# Reading a Nanobody Interface: A DUF3630 Family Protein as the Target

How does a small binding domain hold a surface that is greasy in one patch and charged in the next? This site on a DUF3630 family protein combines a helix, the edge of some strands and a loop. A binder must cover its nonpolar side chains while finding suitable partners for its charges. The binder here is a nanobody, a single antibody domain that makes contact mainly through three loops, CDR1 to CDR3.

All the structures below, and every effect on binding, come from a structure prediction model; none has been tested in a laboratory.

Target sequence: MHFGLERYQLAPCSVVLSLSEFDFDRFPQWGEVLLAQLPATLIEAQLDGDLHSWLIDFEDCRLLLKAEHYSEAVWLEPIDPVQSQAVMDYLAQLFERGFHLVV

Starting nanobody sequence: QVQLQESGGGLVQAGGSLRLSCAASGQTDGILTMGWFRQAPGKEREFVALILVDDDSTYYADSVQGRFTISRDNAETTVYLQMNSLKPEDTAVYYCAALVIERGGSTRVYRYWGQGTQVTVSS

Predicted starting complex, target first:
Amino acid sequence: MHFGLERYQLAPCSVVLSLSEFDFDRFPQWGEVLLAQLPATLIEAQLDGDLHSWLIDFEDCRLLLKAEHYSEAVWLEPIDPVQSQAVMDYLAQLFERGFHLVV
Amino acid sequence: QVQLQESGGGLVQAGGSLRLSCAASGQTDGILTMGWFRQAPGKEREFVALILVDDDSTYYADSVQGRFTISRDNAETTVYLQMNSLKPEDTAVYYCAALVIERGGSTRVYRYWGQGTQVTVSS
Repeated sequence: MHFGLERYQLAPCSVVLSLSEFDFDRFPQWGEVLLAQLPATLIEAQLDGDLHSWLIDFEDCRLLLKAEHYSEAVWLEPIDPVQSQAVMDYLAQLFERGFHLVV
Repeated sequence: QVQLQESGGGLVQAGGSLRLSCAASGQTDGILTMGWFRQAPGKEREFVALILVDDDSTYYADSVQGRFTISRDNAETTVYLQMNSLKPEDTAVYYCAALVIERGGSTRVYRYWGQGTQVTVSS
């Protein structure tokens, strides 16, 4: 599984990911592996219909990792965009270089 | 709702081996992943190993790659961590974890934790 950067928006702040393969039903499995390898901590996971919304802690910033079924979109957005700007810049660069989940 | 019970921790000399077990009970049909995390005194809890229930794919932290092996027994909903070539820096409380999808009026994903088992590696 490879993650790249599809788009980095500054307002509203989001890092939109490109995936080598999208499978909404397997998002919890990929998400957990991604968090283990960043690394980041899972605080709370929620699924409402066709949207996964995971509250995570990365580098002392609270972020949401989201996956939407019909758009096949996966993205990160900050709880506090002002406090999280440096972390979001870092994540955009990380995924622009390509992020491969290690087996 | 899922309950996790770890066992197999203890005191072992460096270079030795231990095998941890984690038994899941309750509504286990929604388990998507099972794994192990550890926490040494004064440090944050860190990832050790993960197994995906649907295809048995395994993932390891760099610090344990090649020394630790995660496996599971489908019949018992039990996951194991075989720890070989143990080092003093492996000393920690080891926690079993499960990621579970629970369906009902609304579908939710939950992380469950065991109580932890102490592993102590003496030099």

Residues are numbered sequentially along each chain, not by an antibody scheme. On the target, the helix offers P28, Q29, E32, V33 and A36, with R26 just before it. The strands offer L42, A45, L47, D48, H52 and W54, and V103 lies in a loop. In the starting design, binder D54 and D55 form salt bridges with target R26, while several binder leucines cover the helix.

Each variant is built on the current lead, which is replaced only when a variant improves on it.

## 1. S106R + R111E

Problem: Both changes are in CDR3. S106 has no steady contact with the target, while R111 forms a salt bridge with target E32. What happens if a positive charge appears at 106 and the one at 111 becomes negative?

Solution: The pair is predicted to strengthen binding, and this variant becomes the current lead. R106 now forms a salt bridge with target D48. E111 sits near E32, a like charge, but packs on L42, and binder T33 loses its hydrogen bond to E32. The new salt bridge may outweigh these losses, though the two changes are not separated.

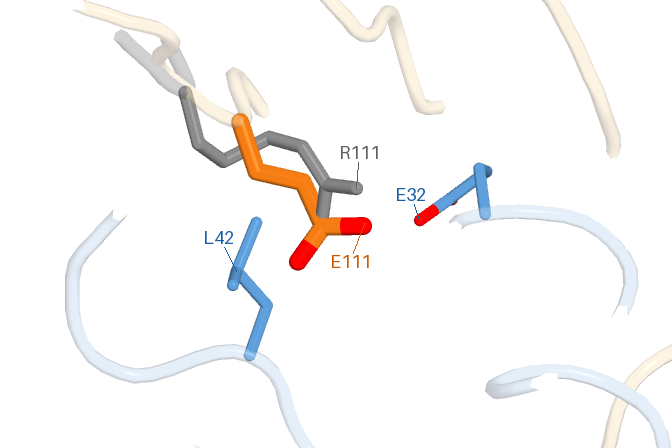
Close-up of R111E with target residues E32 and L42; the old side chain is gray, the new one orange and the target blue. In every panel, a dashed line is a polar contact in that particular model; the discussion ignores those that don't recur across predictions.

## 2. L32F + R106K

Problem: L32, in CDR1, packs on target P28 and Q29. R106 holds its salt bridge with target D48. Can a larger aromatic ring and a different positive side chain do the same jobs?

Solution: The calculation strongly disfavors this variant, so the lead stays. The model does not settle on a binding pose, leaving no new contacts to read. Phenylalanine may be too bulky for leucine's place, but the lysine change came with it, and either could be responsible.

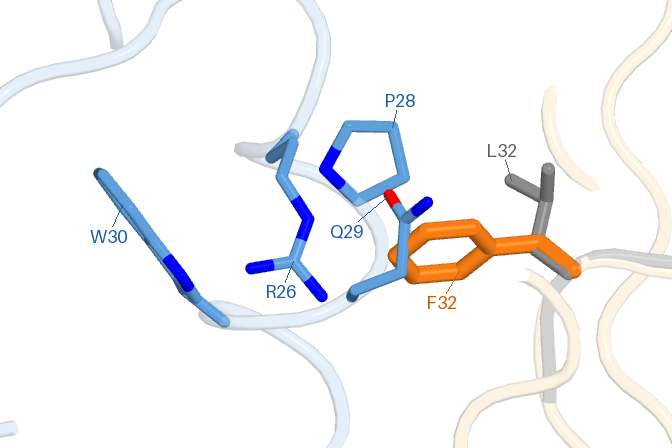
Close-up of L32F laid onto the earlier design's pose, with target residues R26, P28, Q29 and W30.

## 3. D54S

Problem: D54, in CDR2, makes a salt bridge with target R26 and a hydrogen bond to target Q29. Serine is small and polar but uncharged. Is polarity enough here?

Solution: D54S is predicted to destabilize the complex by a large margin, and the lead is unchanged. No reliable pose emerges for S54. The likely reason is the missing negative charge, since serine cannot form a salt bridge with R26.

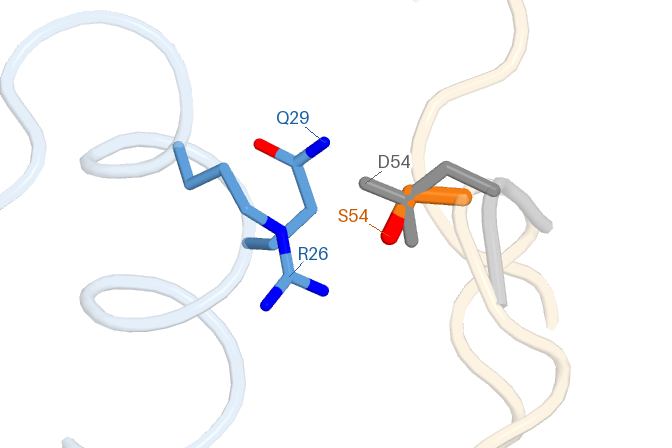
Close-up of D54S laid onto the earlier design's pose, with target residues R26 and Q29.

## 4. L52H + T107P

Problem: L52, in CDR2, packs on target Q29. T107, in CDR3, packs on target L47 and pairs with it through a backbone-to-backbone hydrogen bond. How would histidine and proline serve in these places?

Solution: Binding is predicted to weaken greatly, so the variant is set aside. Its placement on the target is too uncertain to interpret. Proline lacks the backbone N–H of other residues and may disturb the pairing with L47, but the histidine change could matter just as much.

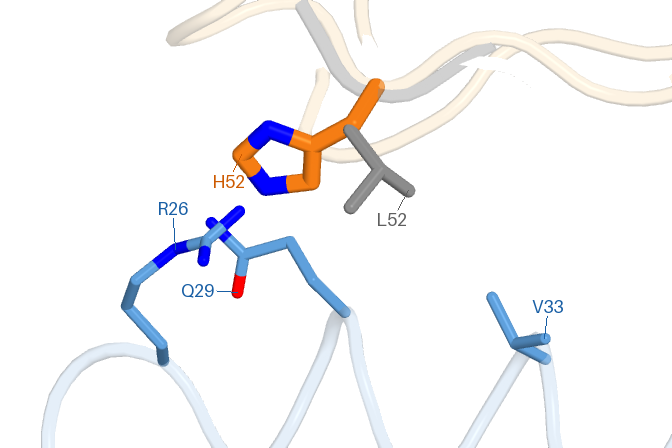
Close-up of L52H laid onto the earlier design's pose, with target residues R26, Q29 and V33.

## 5. T33V

Problem: In the current lead, T33 of CDR1 packs on target Q29. Valine is close to threonine in size but has a methyl group in place of the hydroxyl. Does the interface miss that hydroxyl?

Solution: The calculation favors T33V by a large margin, and it becomes the current lead. V33 packs on both Q29 and E32 of the target, and framework residue F37 of the binder now packs on target A36. A nonpolar side chain probably suits this packed position better than one with a polar group to satisfy.

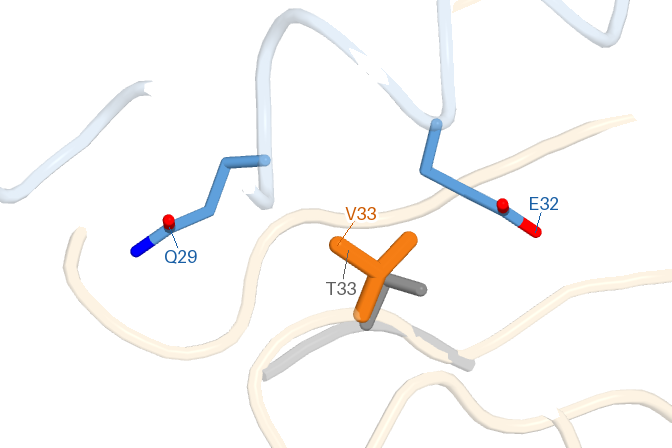
Close-up of T33V with target residues Q29 and E32.

## 6. T58Y

Problem: T58, in CDR2, only grazes target V103. Could a large aromatic side chain turn this light touch into a real contact?

Solution: T58Y is predicted to weaken binding severely, and the lead remains as it was. The model finds no dependable pose, so the fault cannot be seen directly. One inference is that a broad, rigid ring is hard to accommodate at this edge.

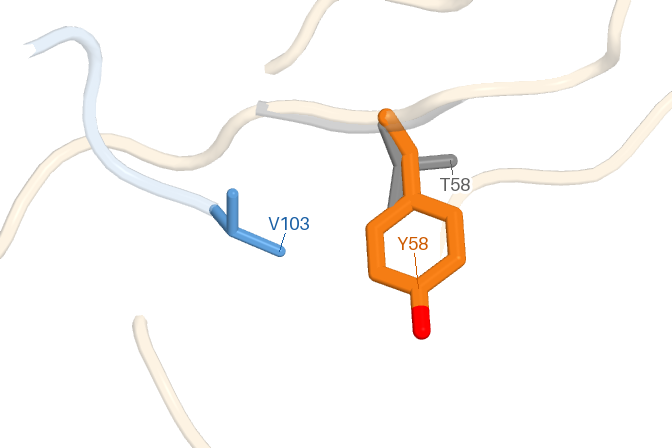
Close-up of T58Y with target residue V103.

## 7. Y59R

Problem: Next door in CDR2, Y59 packs on V33, L101 and V103 of the target, all nonpolar. What if its aromatic ring gives way to a long, charged arginine?

Solution: The variant is heavily disfavored by the calculation and is not carried forward. R59 has no settled position against the target. Arginine's charge probably finds little to pair with among these nonpolar neighbors, where tyrosine's ring can pack.

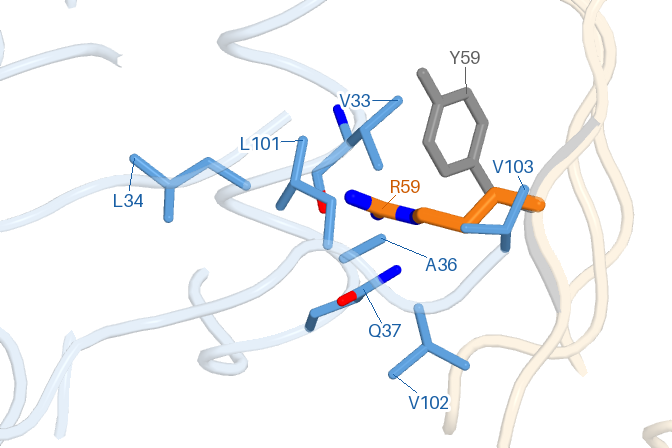
Close-up of Y59R laid onto the earlier design's pose, with target residues V33, L34, A36, Q37, L101, V102 and V103.

## 8. D54K + I101L

Problem: D54 still bridges to target R26 and hydrogen-bonds to target Q29. I101, in CDR3, lies lightly against target L47. What follows from reversing the charge at 54 while reshaping the nonpolar side chain at 101?

Solution: A large destabilization of the complex is predicted, and the lead is kept. Again there is no trustworthy pose. Lysine would place a positive charge where the salt bridge to positive R26 had been, so repulsion is a reasonable suspect, although the effect of I101L is not isolated.

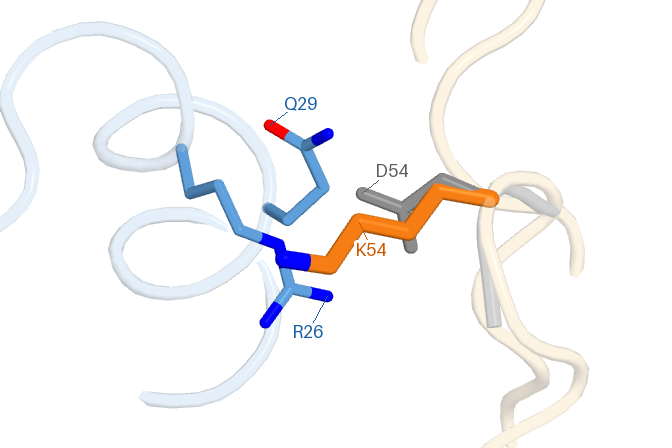
Close-up of D54K laid onto the earlier design's pose, with target residues R26 and Q29.

## 9. V33A + Y59R

Problem: Binder V33 packs on target Q29 and E32, and binder Y59 on target V33, L101 and V103. Could a smaller side chain at 33 make arginine workable at 59?

Solution: This combination, too, is predicted to weaken binding by a wide margin, leaving the lead in place. No pose can be relied on. Y59R had a similar result alone, so its charge among nonpolar neighbors may be enough to explain this one; what V33A adds is unknown.

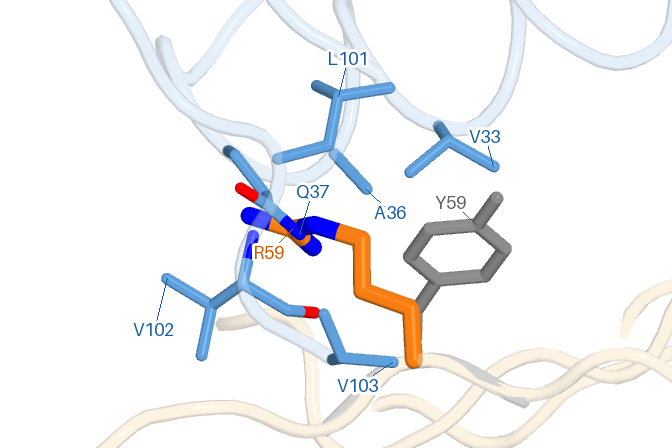
Close-up of Y59R laid onto the earlier design's pose, with target residues V33, A36, Q37, L101, V102 and V103.

## 10. G30S + V109F

Problem: G30, in CDR1, has no steady contact with the target. V109, in CDR3, packs on target A45 and shares a backbone-to-backbone hydrogen bond with it. What might a small hydroxyl at 30 and a large aromatic ring at 109 contribute?

Solution: The pair is predicted to stabilize the complex, and it becomes the current lead. F109 keeps the backbone bond and packs on P28, A45 and H52, while binder R106 gains packing on target Q46. S30 still touches nothing steadily. The larger nonpolar surface at 109 is a plausible source of the gain, but the changes were not tried apart.

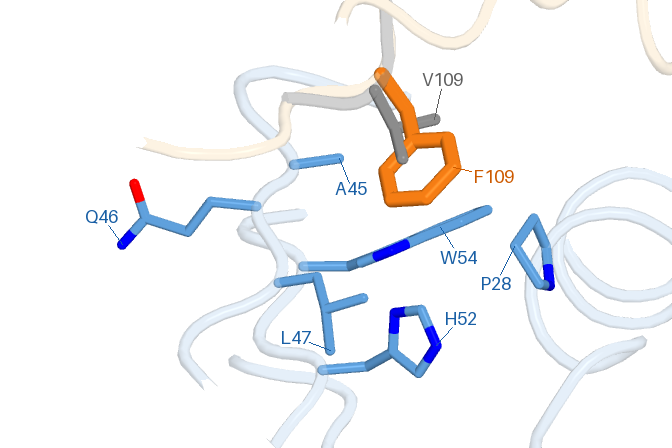
Close-up of V109F with target residues P28, A45, Q46, L47, H52 and W54.

## 11. T58K + F109L

Problem: T58 grazes target V103, while F109 packs on target P28, A45 and H52. Does position 58 accept a flexible, charged side chain, and does 109 need an aromatic one?

Solution: The calculation gives practically the same result as before, so the lead stays. K58 still only grazes V103. L109 keeps P28, A45 and the backbone bond but not H52, and binder R106 loses both its packing on Q46 and its salt bridge with D48. The contacts alone do not explain why these losses appear to cost so little.

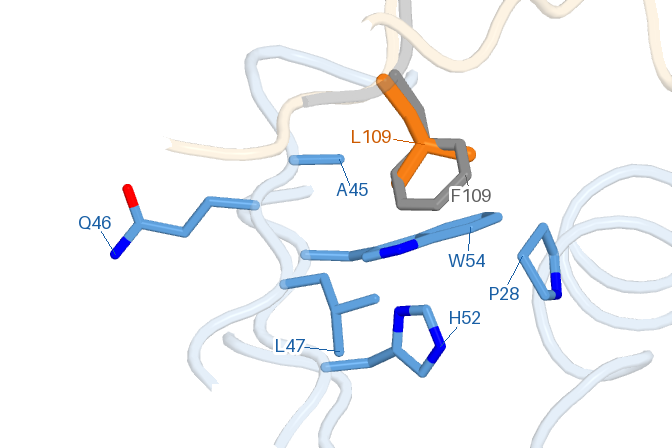
Close-up of F109L with target residues P28, A45, Q46, L47, H52 and W54.

## 12. L50R + R108E

Problem: L50, in CDR2, packs on target E32 and V33. R108, in CDR3, lies loosely near target E44, A45 and Q46. Would arginine at 50 benefit from E32, and can 108 turn negative?

Solution: The variant is predicted to destabilize the complex strongly, and it is dropped. The model offers no firm pose. Arginine gives up leucine's nonpolar packing near V33, and E108 would bring a like charge toward E44; either may contribute.

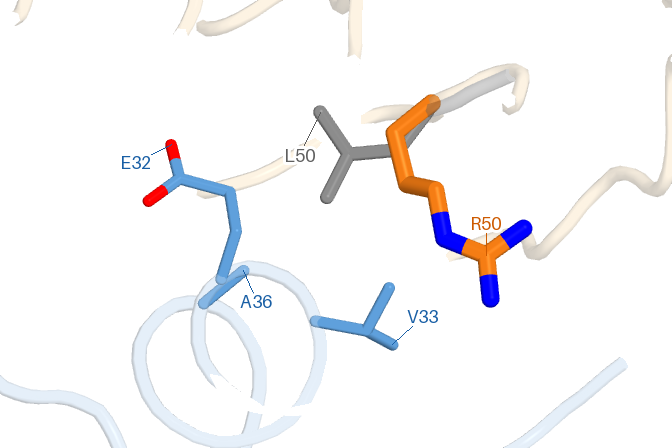
Close-up of L50R laid onto the earlier design's pose, with target residues E32, V33 and A36.

## 13. F109M

Problem: F109 packs on target P28, A45 and H52 and keeps its backbone bond with A45. Can methionine, flexible and nonpolar, replace the ring?

Solution: Binding is predicted to be essentially unchanged, and the lead is retained. M109 keeps all those contacts and adds packing on target Q46, while binder R106 loses its own packing there. Nonpolar bulk may matter more than aromaticity at this position.

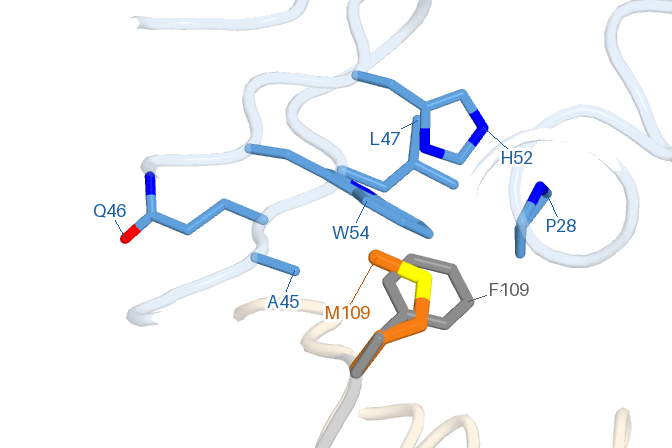
Close-up of F109M with target residues P28, A45, Q46, L47, H52 and W54.

## 14. L52F + E111R

Problem: L52 packs on target Q29. E111 packs on target E32 and L42 despite the like charge of E32. Does a ring at 52 help, and does arginine at 111 settle the charge mismatch?

Solution: The calculation disfavors the pair by a large margin, so the lead does not change. No clear pose is found. An opposite charge facing E32 looks sensible on paper, so charge matching does not explain the result; the bulk of F52 may be at fault, but this is not isolated.

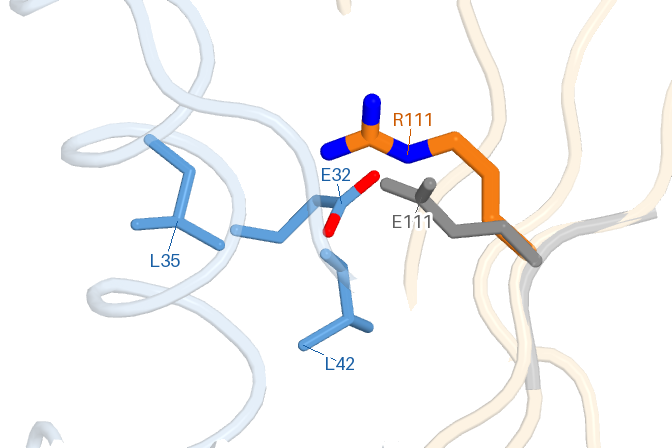
Close-up of E111R laid onto the earlier design's pose, with target residues E32, L35 and L42.

## 15. T107K + R108H

Problem: T107 packs on target L47 and pairs with its backbone, while R108 hovers near target E44, A45 and Q46. Can lysine and histidine take over this stretch of CDR3?

Solution: Binding is predicted to weaken greatly, and the variant goes no further. K107 merely skims target L42 and I43, and H108 has no steady contact. Binder L32 also loses P28, and R106 loses its packing on Q46. Losing the backbone pairing with L47 is a likely part of the cost.

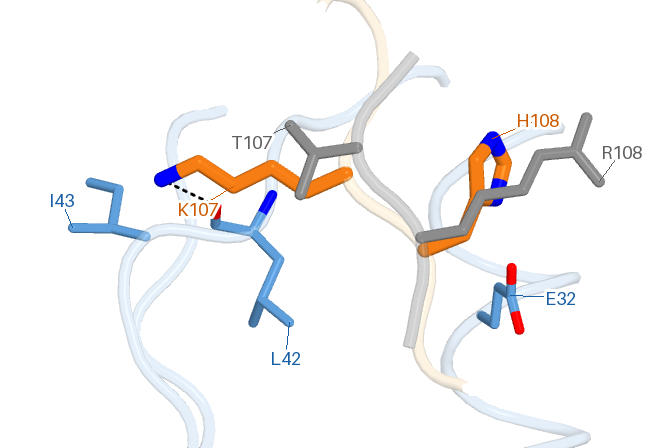
Close-up of T107K and R108H, with the old binder laid onto the new pose and target residues E32, L42 and I43.

## 16. L52G + F109Y

Problem: L52 packs on target Q29, and F109 on target P28, A45 and H52. What is the balance if 52 loses its side chain while 109 gains a hydroxyl?

Solution: The complex is predicted to be far less stable, and the lead stands. Y109 actually touches more of the target, adding Q46, L47 and W54, while binder Q65 gains packing on V102 and L99 on W54. But G52 hardly meets Q29, and binder V33 loses E32. The missing leucine may outweigh the new contacts, though F109Y is not tested alone.

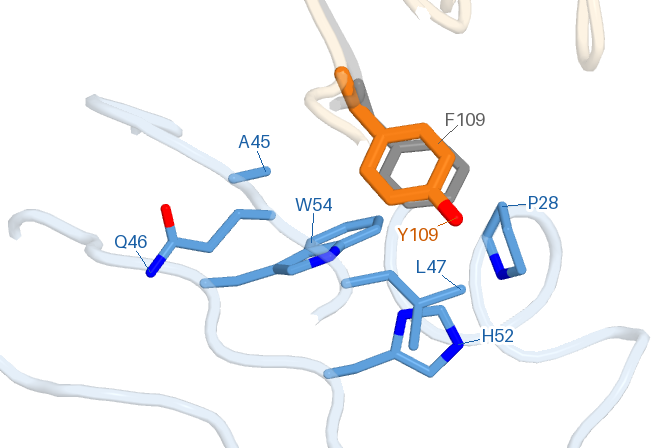
Close-up of F109Y with target residues P28, A45, Q46, L47, H52 and W54.

## 17. E111D

Problem: E111 packs on target E32 and L42. Aspartate carries the same charge on a side chain one carbon shorter. Does that length matter?

Solution: E111D is predicted to weaken binding by a large margin, so the lead is kept. D111 has no confidently modelled contacts. Since the charge is the same, the shorter reach, perhaps too short to pack well on L42, is the likeliest difference.

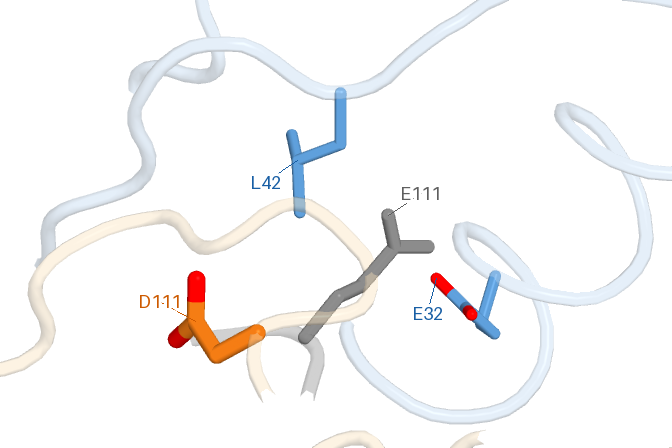
Close-up of E111D laid onto the earlier design's pose, with target residues E32 and L42.

## The final design

The overall best is the lead set by G30S + V109F, which also carries S106R, R111E and T33V. It is predicted to bind much more strongly than the starting design, and its modelled interface is confident.

Final nanobody sequence: QVQLQESGGGLVQAGGSLRLSCAASGQTDSILVMGWFRQAPGKEREFVALILVDDDSTYYADSVQGRFTISRDNAETTVYLQMNSLKPEDTAVYYCAALVIERGGRTRFYEYWGQGTQVTVSS

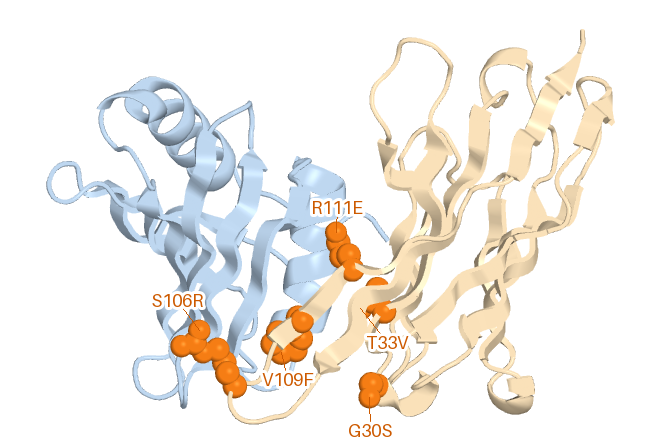
The whole final complex, with the target pale blue, the binder pale orange and the side chains that differ from the start shown as orange spheres.

## What this target wants from a binder

Around target R26, the predictions favor negative charge. Binder D54 and D55 both bridge to it, and neither serine alone nor lysine in a pair was tolerated at 54.

Along the helix, they favor fitted nonpolar side chains: L32, V33, L50 and L52 in the binder. Histidine, phenylalanine and glycine all did badly at 52, but always alongside another change, so the case for leucine there is suggestive. Y59 should stay aromatic rather than become arginine, to cover target V33, L101 and V103. At neighboring 58, avoid tyrosine; lysine seems acceptable.

Over the strands, position 109 wants nonpolar bulk, with phenylalanine, leucine and methionine predicted to be about equal. T107 is best left alone to preserve its backbone pairing with L47. Arginine at 106 can reach D48 and Q46, although its separate value is unproven. Glutamate at 111 is a reminder that charge rules are not everything: it sits near E32, yet shortening it to aspartate is predicted to be costly.

The broad advice is to match charge at R26, keep the helix contacts nonpolar and snug, and be wary of adding bulk or charge where the fit is already close.